# Swapping side chains on a minibinder for the Anayavirus immunity repressor

The target is the immunity repressor from Anayavirus.

Target sequence: MTVPDDAQRLAAYLGFIVGRPLKQREILEALQMSKTRFYGQRDDGTLIRPDNLVRVARNLNINAVDLLTHFGLIADEEVIACAARIEADPQRPATGRGVKMTEAPTTTRTSHRRPRLSELSVRPEVTPM

Starting binder: MDDESYFSIEFLKAALAYMIKVIRLRKAGLISKEEMEEEMKRASNLVAGNPELAEKFIEEYREVIEEEEQ

Modelled complex:
């Protein structure tokens, strides 16, 4: 078939967002999934589903909503409408909406920056040699 | 080898889909014009690392983005 399988689709988008190709091992670790289960879900058509996408996004420090919309599990318009409601609703202060999930990585926050491609090639401990 | 095939076609599809999303966010007022331009530049730079892909990107970019801009 000329249509790429779901493992190919997932790997390509994750590599684009991260800014470099990801090895299979990195993807499996981020999914917290064995190789056998990964290819089984690819073949069953169950790889691209919400829990897998949220898990892999969190483990790679990328926006889970971005993955869900890219793969069509949530419409872009739903995200835009939700964002508008959050902006209008003072009950839910903005501290968690645009800074926490999409930009801040983990508790070790020193690598919290939203890396661009050029920054992904810079290790945290890179020294000017 | 096979990973490089992914970056030929599926990578282009990913970049175009991302750029469309960025345009939609800008139209909705959720990002600034400067943020949109930065993200567009970032996507273009990622594609530019593969010259064959970059040529396809330019052609697909015009068709897809012009449709999205109405």
């Amino acid at each position: 078939m000329t249509v790429p399988d779901d493992a190919q689709r997932l790997a390509a988008y994750l590599g684009f967002i991260v800014g470099r190709p990801l090895k299979q091992r990195e993807i499996l670790e981020a999914l917290q999934m064995s190789k056998t289960r990964f290819y089984g879900q690819r073949d069953d058509g169950t790889l691209i589903r919400p829990d897998n996408l949220v898990r892999v996004a969190r483990n790679l420090n990328i926006n889970a909503v971005d993955l869900l919309t890219h793969f069509g599990l949530i419409a872009d318009e739903e995200v835009i409408a939700c964002a508008a409601r959050i902006e209008a609703d003072p009950q839910r202060p903005a501290t968690g909406r645009g800074v926490k999930m999409t930009e801040a990585p983990t508790t070790t926050r020193t690598s919290h920056r939203r890396p661009r491609l050029s920054e992904l090639s810079v290790r945290p401990e890179v020294t000017p040699m | 080898m096979d990973d490089e095939s992914y970056f030929s076609i599926e990578f282009l599809k990913a970049a175009l889909a991302y750029m469309i999303k960025v345009i939609r966010l800008r139209k909705a007022g959720l990002i600034s014009k400067e943020e949109m331009e930065e993200e567009m530049k970032r996507a273009s730079n990622l594609v530019a690392g593969n010259p064959e892909l970059a040529e396809k990107f330019i052609e697909e970019y015009r068709e897809v983005i012009e449709e999205e801009e109405q």

Every structure and outcome here comes from computational prediction, with nothing measured in a laboratory.

## A17I, Y18R and L46F

In the binder's first helix, A17 grazes target H70 and Y18 lies against target F16 and I17. L46, in the second helix, meets target F16 and G19. Predicted affinity after these swaps stands far below that of the starting design, which remains the parent. The mutant cannot be placed reliably on the target. Charge at a hydrophobic patch or crowding from larger side chains could be responsible.

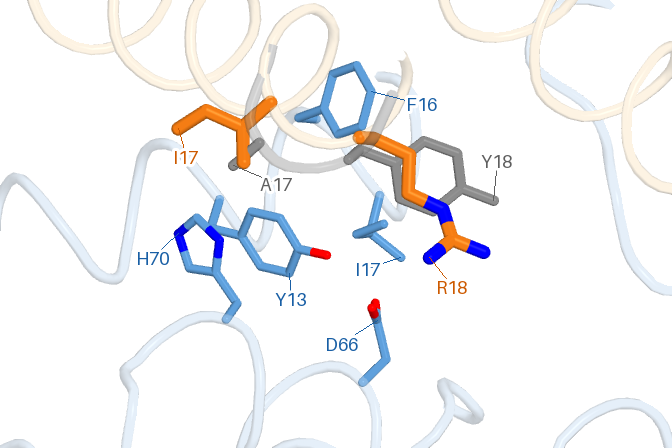
Y18R and A17I overlaid on the parent's pose near target F16, I17 and H70, with old side chains gray, new ones orange and target residues blue. Each close-up shows one of several predicted models, with close polar atoms joined by dashes; a bond that most other predictions lack is treated as absent in the text.

## D3N, L25Y and I31V

Binder L25, in the first helix, brushes target I80, while loop residues D3 and I31 make no lasting contact. The predicted consequence is strengthened binding, and this mutant becomes the parent. Y25 rests against target D76, V79 and I80 and hydrogen-bonds to D76. Tyrosine plausibly suits this mixed surface by offering both a ring and a hydroxyl, although the accompanying swaps may contribute.

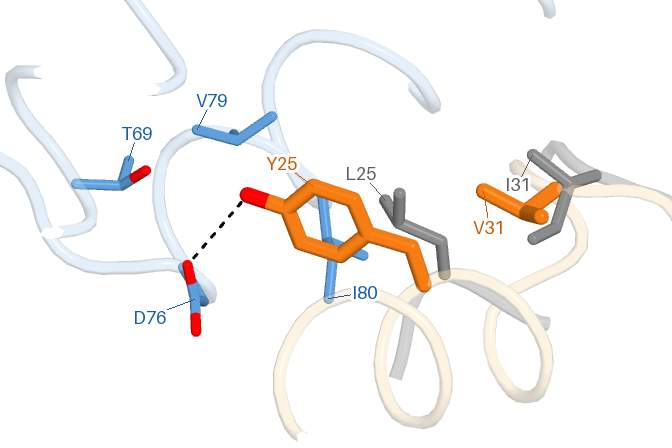
L25Y and I31V, with target D76, V79 and I80.

## E4L and A15D

Binder E4 is a loop residue off the interface, and A15, in the first helix, sits against target F16. According to the model, these swaps decrease binding, so both are dropped. D15 still meets F16, but binder Y18 loses target Y13 and binder L46 loses target G19. A carboxylate is probably a poor neighbor for the nonpolar ring.

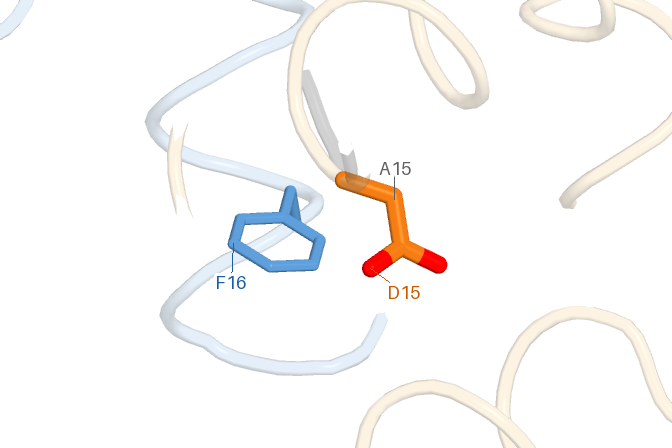
A15D beside target F16, with the parent overlaid on the mutant's pose.

## E10A, K27R and E38R

Binder E10, in the first helix, touches target P4, whereas K27 and E38 have no regular partner. Carrying these swaps, the binder is expected to bind worse than the parent, which stays. A10 keeps P4 and binder I9 joins it, but the pose moves and binder L46 leaves target G19. Glutamate's greater length may help set the binder's position.

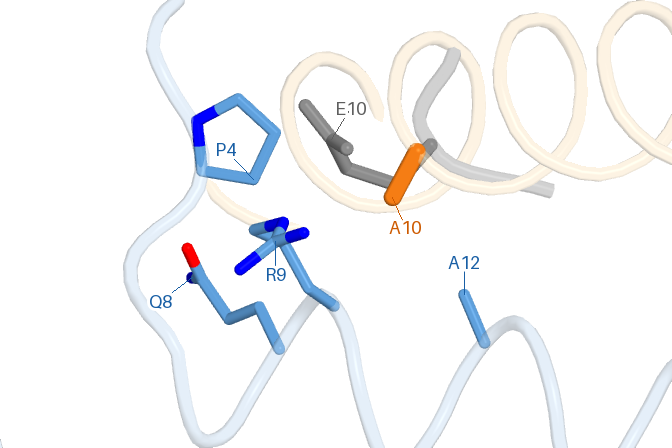
E10A near target P4 and Q8.

## Y25R and L46F

Binder Y25 covers target D76, V79 and I80, and L46 meets target F16 and G19. Modelled affinity after these swaps falls far below the parent's, and neither is kept. No dependable complex emerges. Arginine could pair with D76 but may cover the hydrophobic residues poorly. L46F has now featured in two large losses, suggesting limited room at that position.

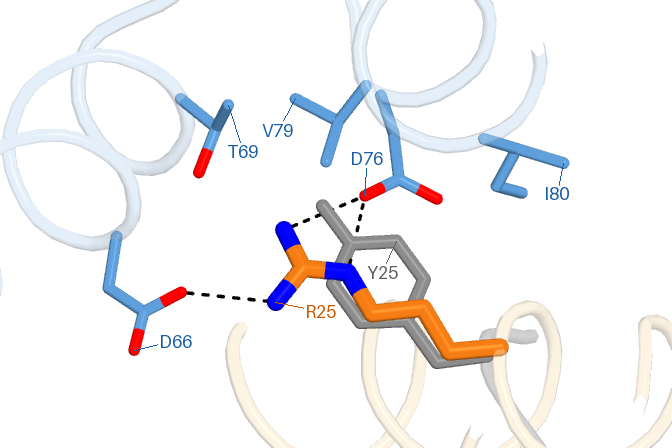
Y25R near target D76, V79 and I80.

## S5M, F7S, K21R and K56Q

Binder K21, in the first helix, forms a salt bridge with target D66, hydrogen-bonds to its backbone and to T69, and touches D76. Binder S5, F7 and K56 hold no consistent contacts. The computed result is strengthened binding, making this the new parent.

M5 reaches from the N-terminal loop to target A11, Q24, I27 and F38, while binder Y6 settles against target Q8, A11 and A12. R21 keeps the salt bridge, hydrogen-bonds to target Y13 and lies along T69, H70, D76 and M101. The new, largely hydrophobic anchor and arginine's broader reach could both help.

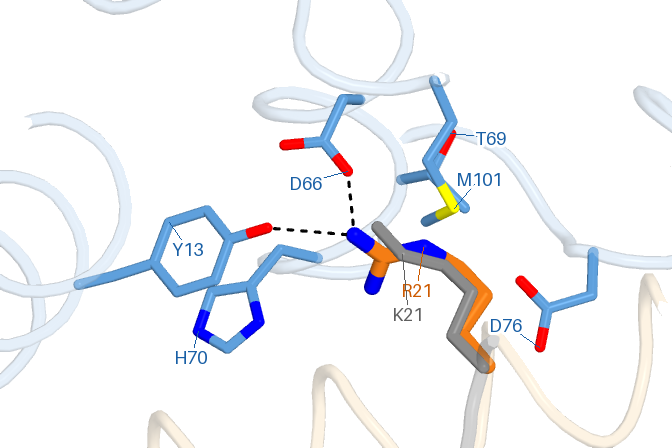
K21R among target Y13, D66, T69, H70 and D76.

## F11R, A17V, Y18G and R21L

All these swaps fall in the binder's first helix. F11 and Y18 contact target F16, A17 skims target H70, and R21 bonds to target Y13 and D66. The model predicts a large decrease in binding, so the parent stands. The mutant finds no convincing position, probably because it gives up aromatic packing and polar bonds together.

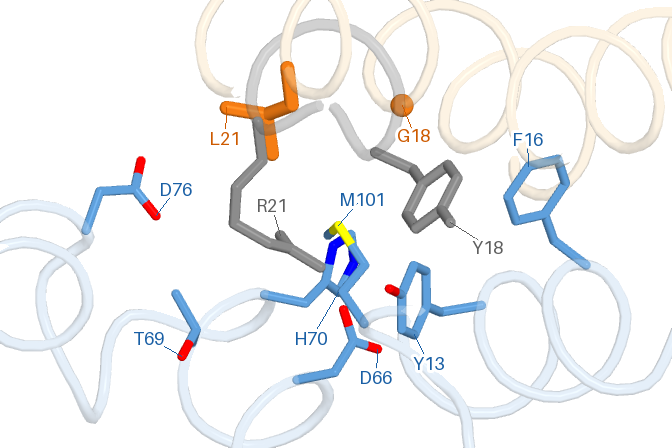
R21L and Y18G overlaid on the parent's pose near target Y13, F16 and D66.

## M1S and E59A

Neither M1, at the binder's N-terminus, nor E59, in its third helix, engages the target. Carrying these swaps, the binder is predicted to bind better and takes over as parent. Both new residues also stay off the interface, so contacts do not explain the gain.

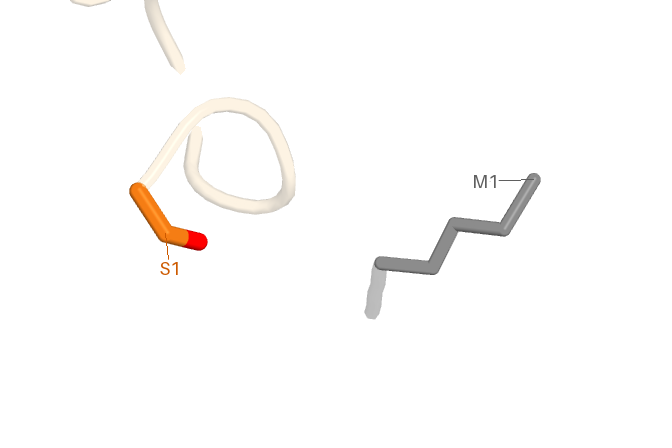
M1S, with the parent overlaid on the mutant's pose and no target residue close enough to draw.

## D2F, E10A and K13E

Binder E10 rests on target P4, K13 just reaches it, and D2 has no stable partner. Predicted affinity after these swaps stands below the parent's, and they are discarded. Binder E4, S7 and A10 pick up target Q8, but binder Y6 loses target Q8, A11 and A12. The added contacts apparently fail to make up for the displaced tyrosine.

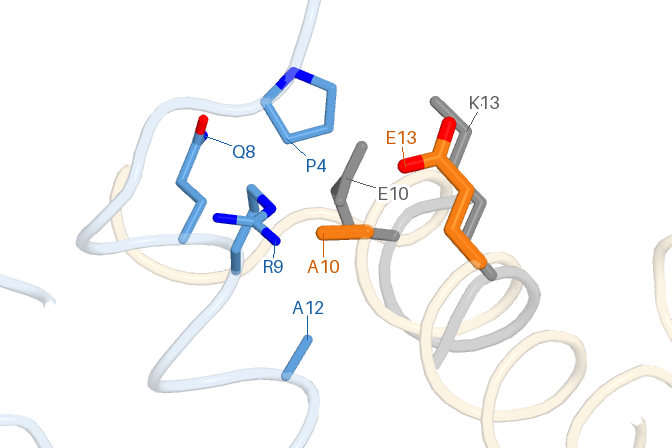
E10A and K13E near target P4 and Q8.

## E4A, S44E and V64M

Binder E4, S44 and V64 lie outside the interface, in the N-terminal loop, second helix and third helix respectively. The predicted consequence is preserved binding, and the parent is retained. None of the replacements gains a target partner, which fits the neutral result.

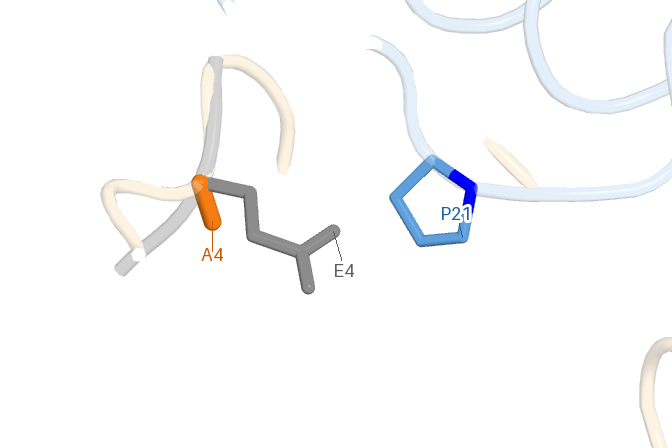
E4A near target P21.

## E10A and A17G

Binder E10 contacts target P4, and A17 lightly touches target H70. According to the model, this pair decreases binding, and it is not carried forward. A10 keeps P4, G17 slips away from H70, and binder Y6 again loses its contacts. Every mutant containing E10A has fared worse, suggesting that glutamate helps seat this end of the binder.

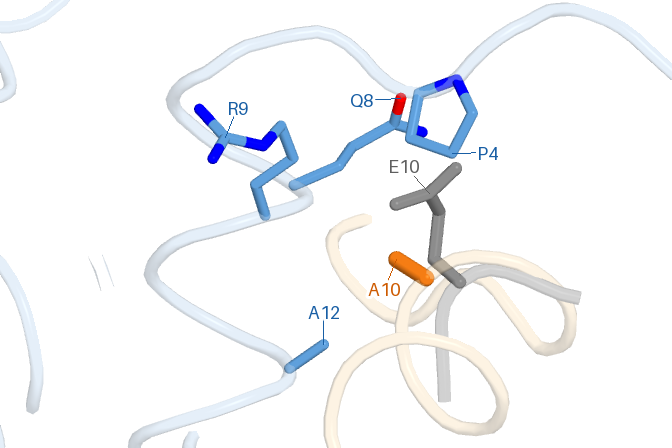
E10A near target P4, Q8 and A12.

## A17G and V47M

Binder A17 grazes target H70, while V47, in the second helix, has no persistent contact. With these swaps, the binder is expected to bind better, and it becomes the parent. G17 remains marginally in touch with H70 and M47 gains no partner, leaving the improvement unexplained. Glycine's tolerance here points to E10A as the likelier cause of the previous loss, unless M47 compensates.

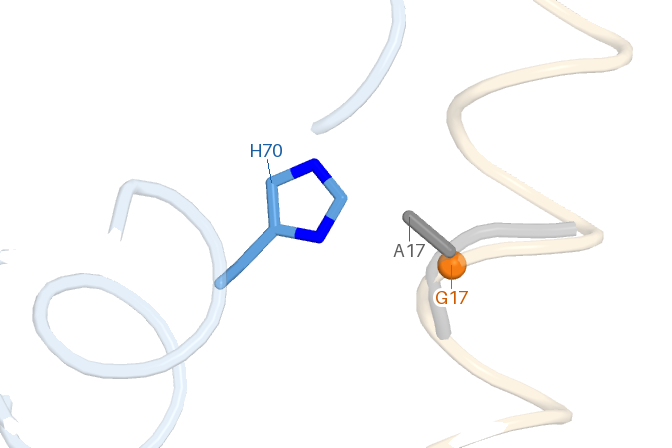
A17G beside target H70.

## M5T, Y25V and E39Q

Binder M5 nestles against target A11, Q24, I27 and F38, and Y25 covers target D76, V79 and I80. Binder E39, in the second helix, brushes target R123. Computed affinity after these swaps is far below the parent's, so none is kept. The binder's placement becomes uncertain. Short, branched threonine and valine probably cannot reach surfaces that anchor opposite ends of the interface.

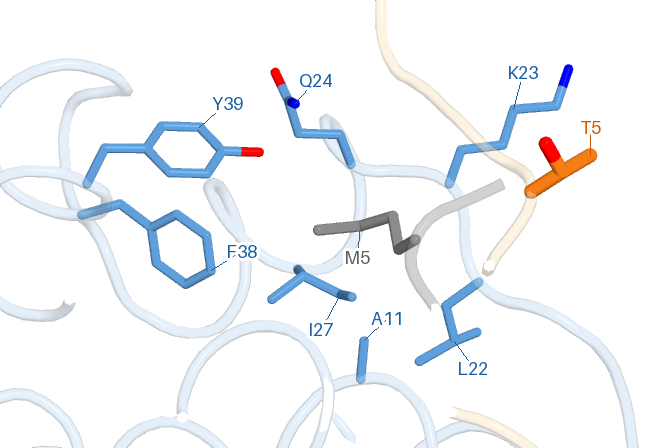
M5T overlaid on the parent's pose near target A11, Q24, I27 and F38.

## A15L, Y18D, E39Q and L46Y

Binder A15, Y18 and L46 all meet target F16, with Y18 also touching target Y13 and I17. Binder E39 skims target R123. The predicted consequence is greatly weakened binding, and the parent stays. The binder shifts: D18 retains only F16, Y46 loses contact, and binder R42 and A43 leave F16. Added bulk and misplaced charge likely spoil the fit around this ring.

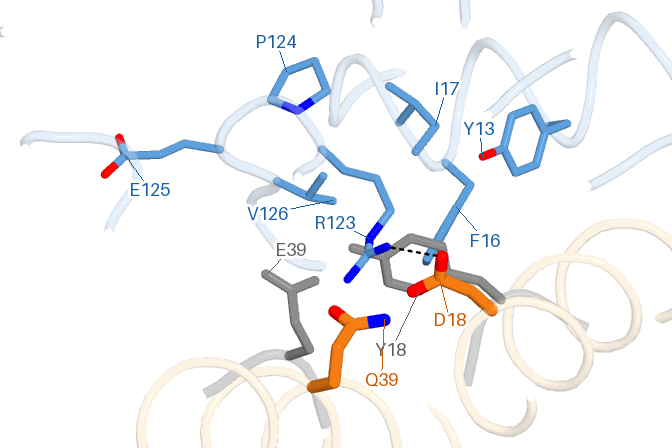
Y18D and E39Q, with target Y13, F16, I17 and R123.

## Y6I, Y18E, R42D and A43I

Binder Y6 lies over target Q8, A11 and A12, and Y18 over target Y13, F16 and I17. From the binder's second helix, R42 and A43 touch target F16, with R42 also hydrogen-bonding to its backbone. According to the model, these swaps sharply decrease binding, and all are dropped. No credible arrangement appears. Aspartate cannot donate arginine's hydrogen bond and glutamate is ill suited to hydrophobic packing, though neither effect is isolated.

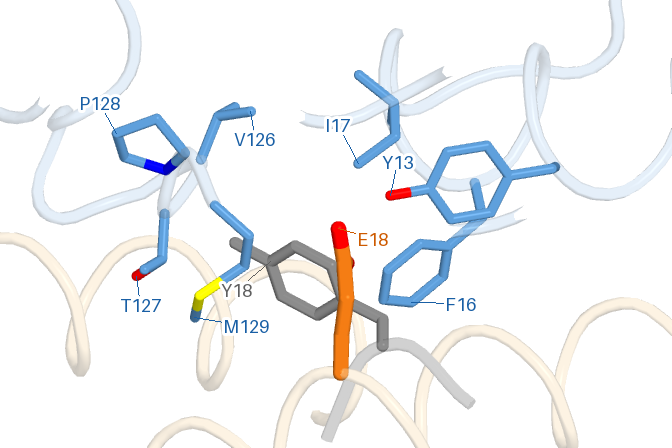
Y18E overlaid on the parent's pose near target Y13, F16 and I17.

## M5L, A15K, V31K and E39T

Binder M5 contacts target A11, Q24, I27 and F38, and A15 adjoins target F16. Binder E39 grazes target R123, while V31 has no regular partner. Carrying these swaps, the binder is predicted to bind far worse, leaving the parent in place. The pose moves, L5 keeps only A11, and binder R42 lets go of F16. Leucine may lack methionine's flexible reach, and lysine may crowd F16.

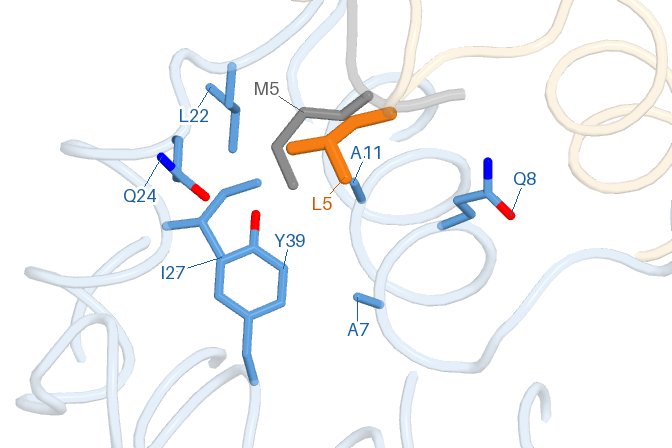
M5L near target A11, Q24 and I27.

## The final design

The best design is the A17G and V47M mutant, which also inherits M1S, D3N, S5M, F7S, K21R, L25Y, I31V, K56Q and E59A. It has a confidently modelled interface and is predicted to bind far better than the starting design.

Final binder: SDNEMYSSIEFLKAALGYMIRVIRYRKAGLVSKEEMEEEMKRASNLMAGNPELAEQFIAEYREVIEEEEQ

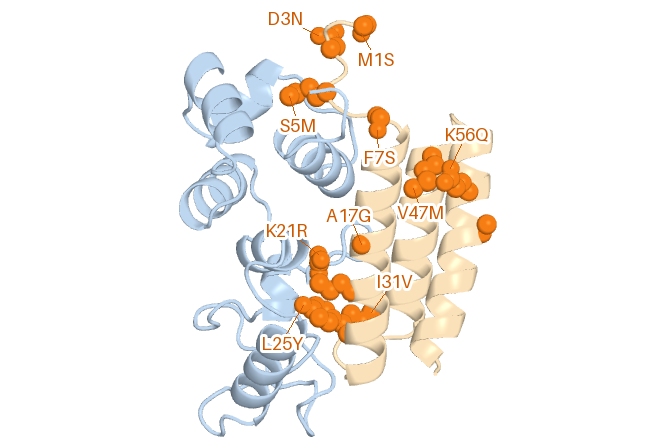
The final complex, with the target pale blue, the binder pale orange and side chains that differ from the start as orange spheres.

## What this target wants from a binder

Because swaps always came in groups, preferences at single positions are inferences. The predictions favor a close, mostly hydrophobic fit around target Y13, F16 and I17. The binder supplies aromatic F11 and Y18, small A14, A15 and A43, medium-sized L46, and R42 to hydrogen-bond with the target backbone.

On one side, they favor binder R21 reaching target Y13, T69 and H70, and R24 forming a salt bridge with target D76. Binder Y25, A28 and L30 cover the hydrophobic surface around target I80. On the other side, they favor flexible M5 against target A11, I27 and F38, aromatic Y6 over target Q8, A11 and A12, and E10 beside target P4.

The changes to avoid in the binder are charge or bulk at 15, loss of the ring at 18 or 25, an aromatic at 46, alanine at 10 and shorter side chains at 5.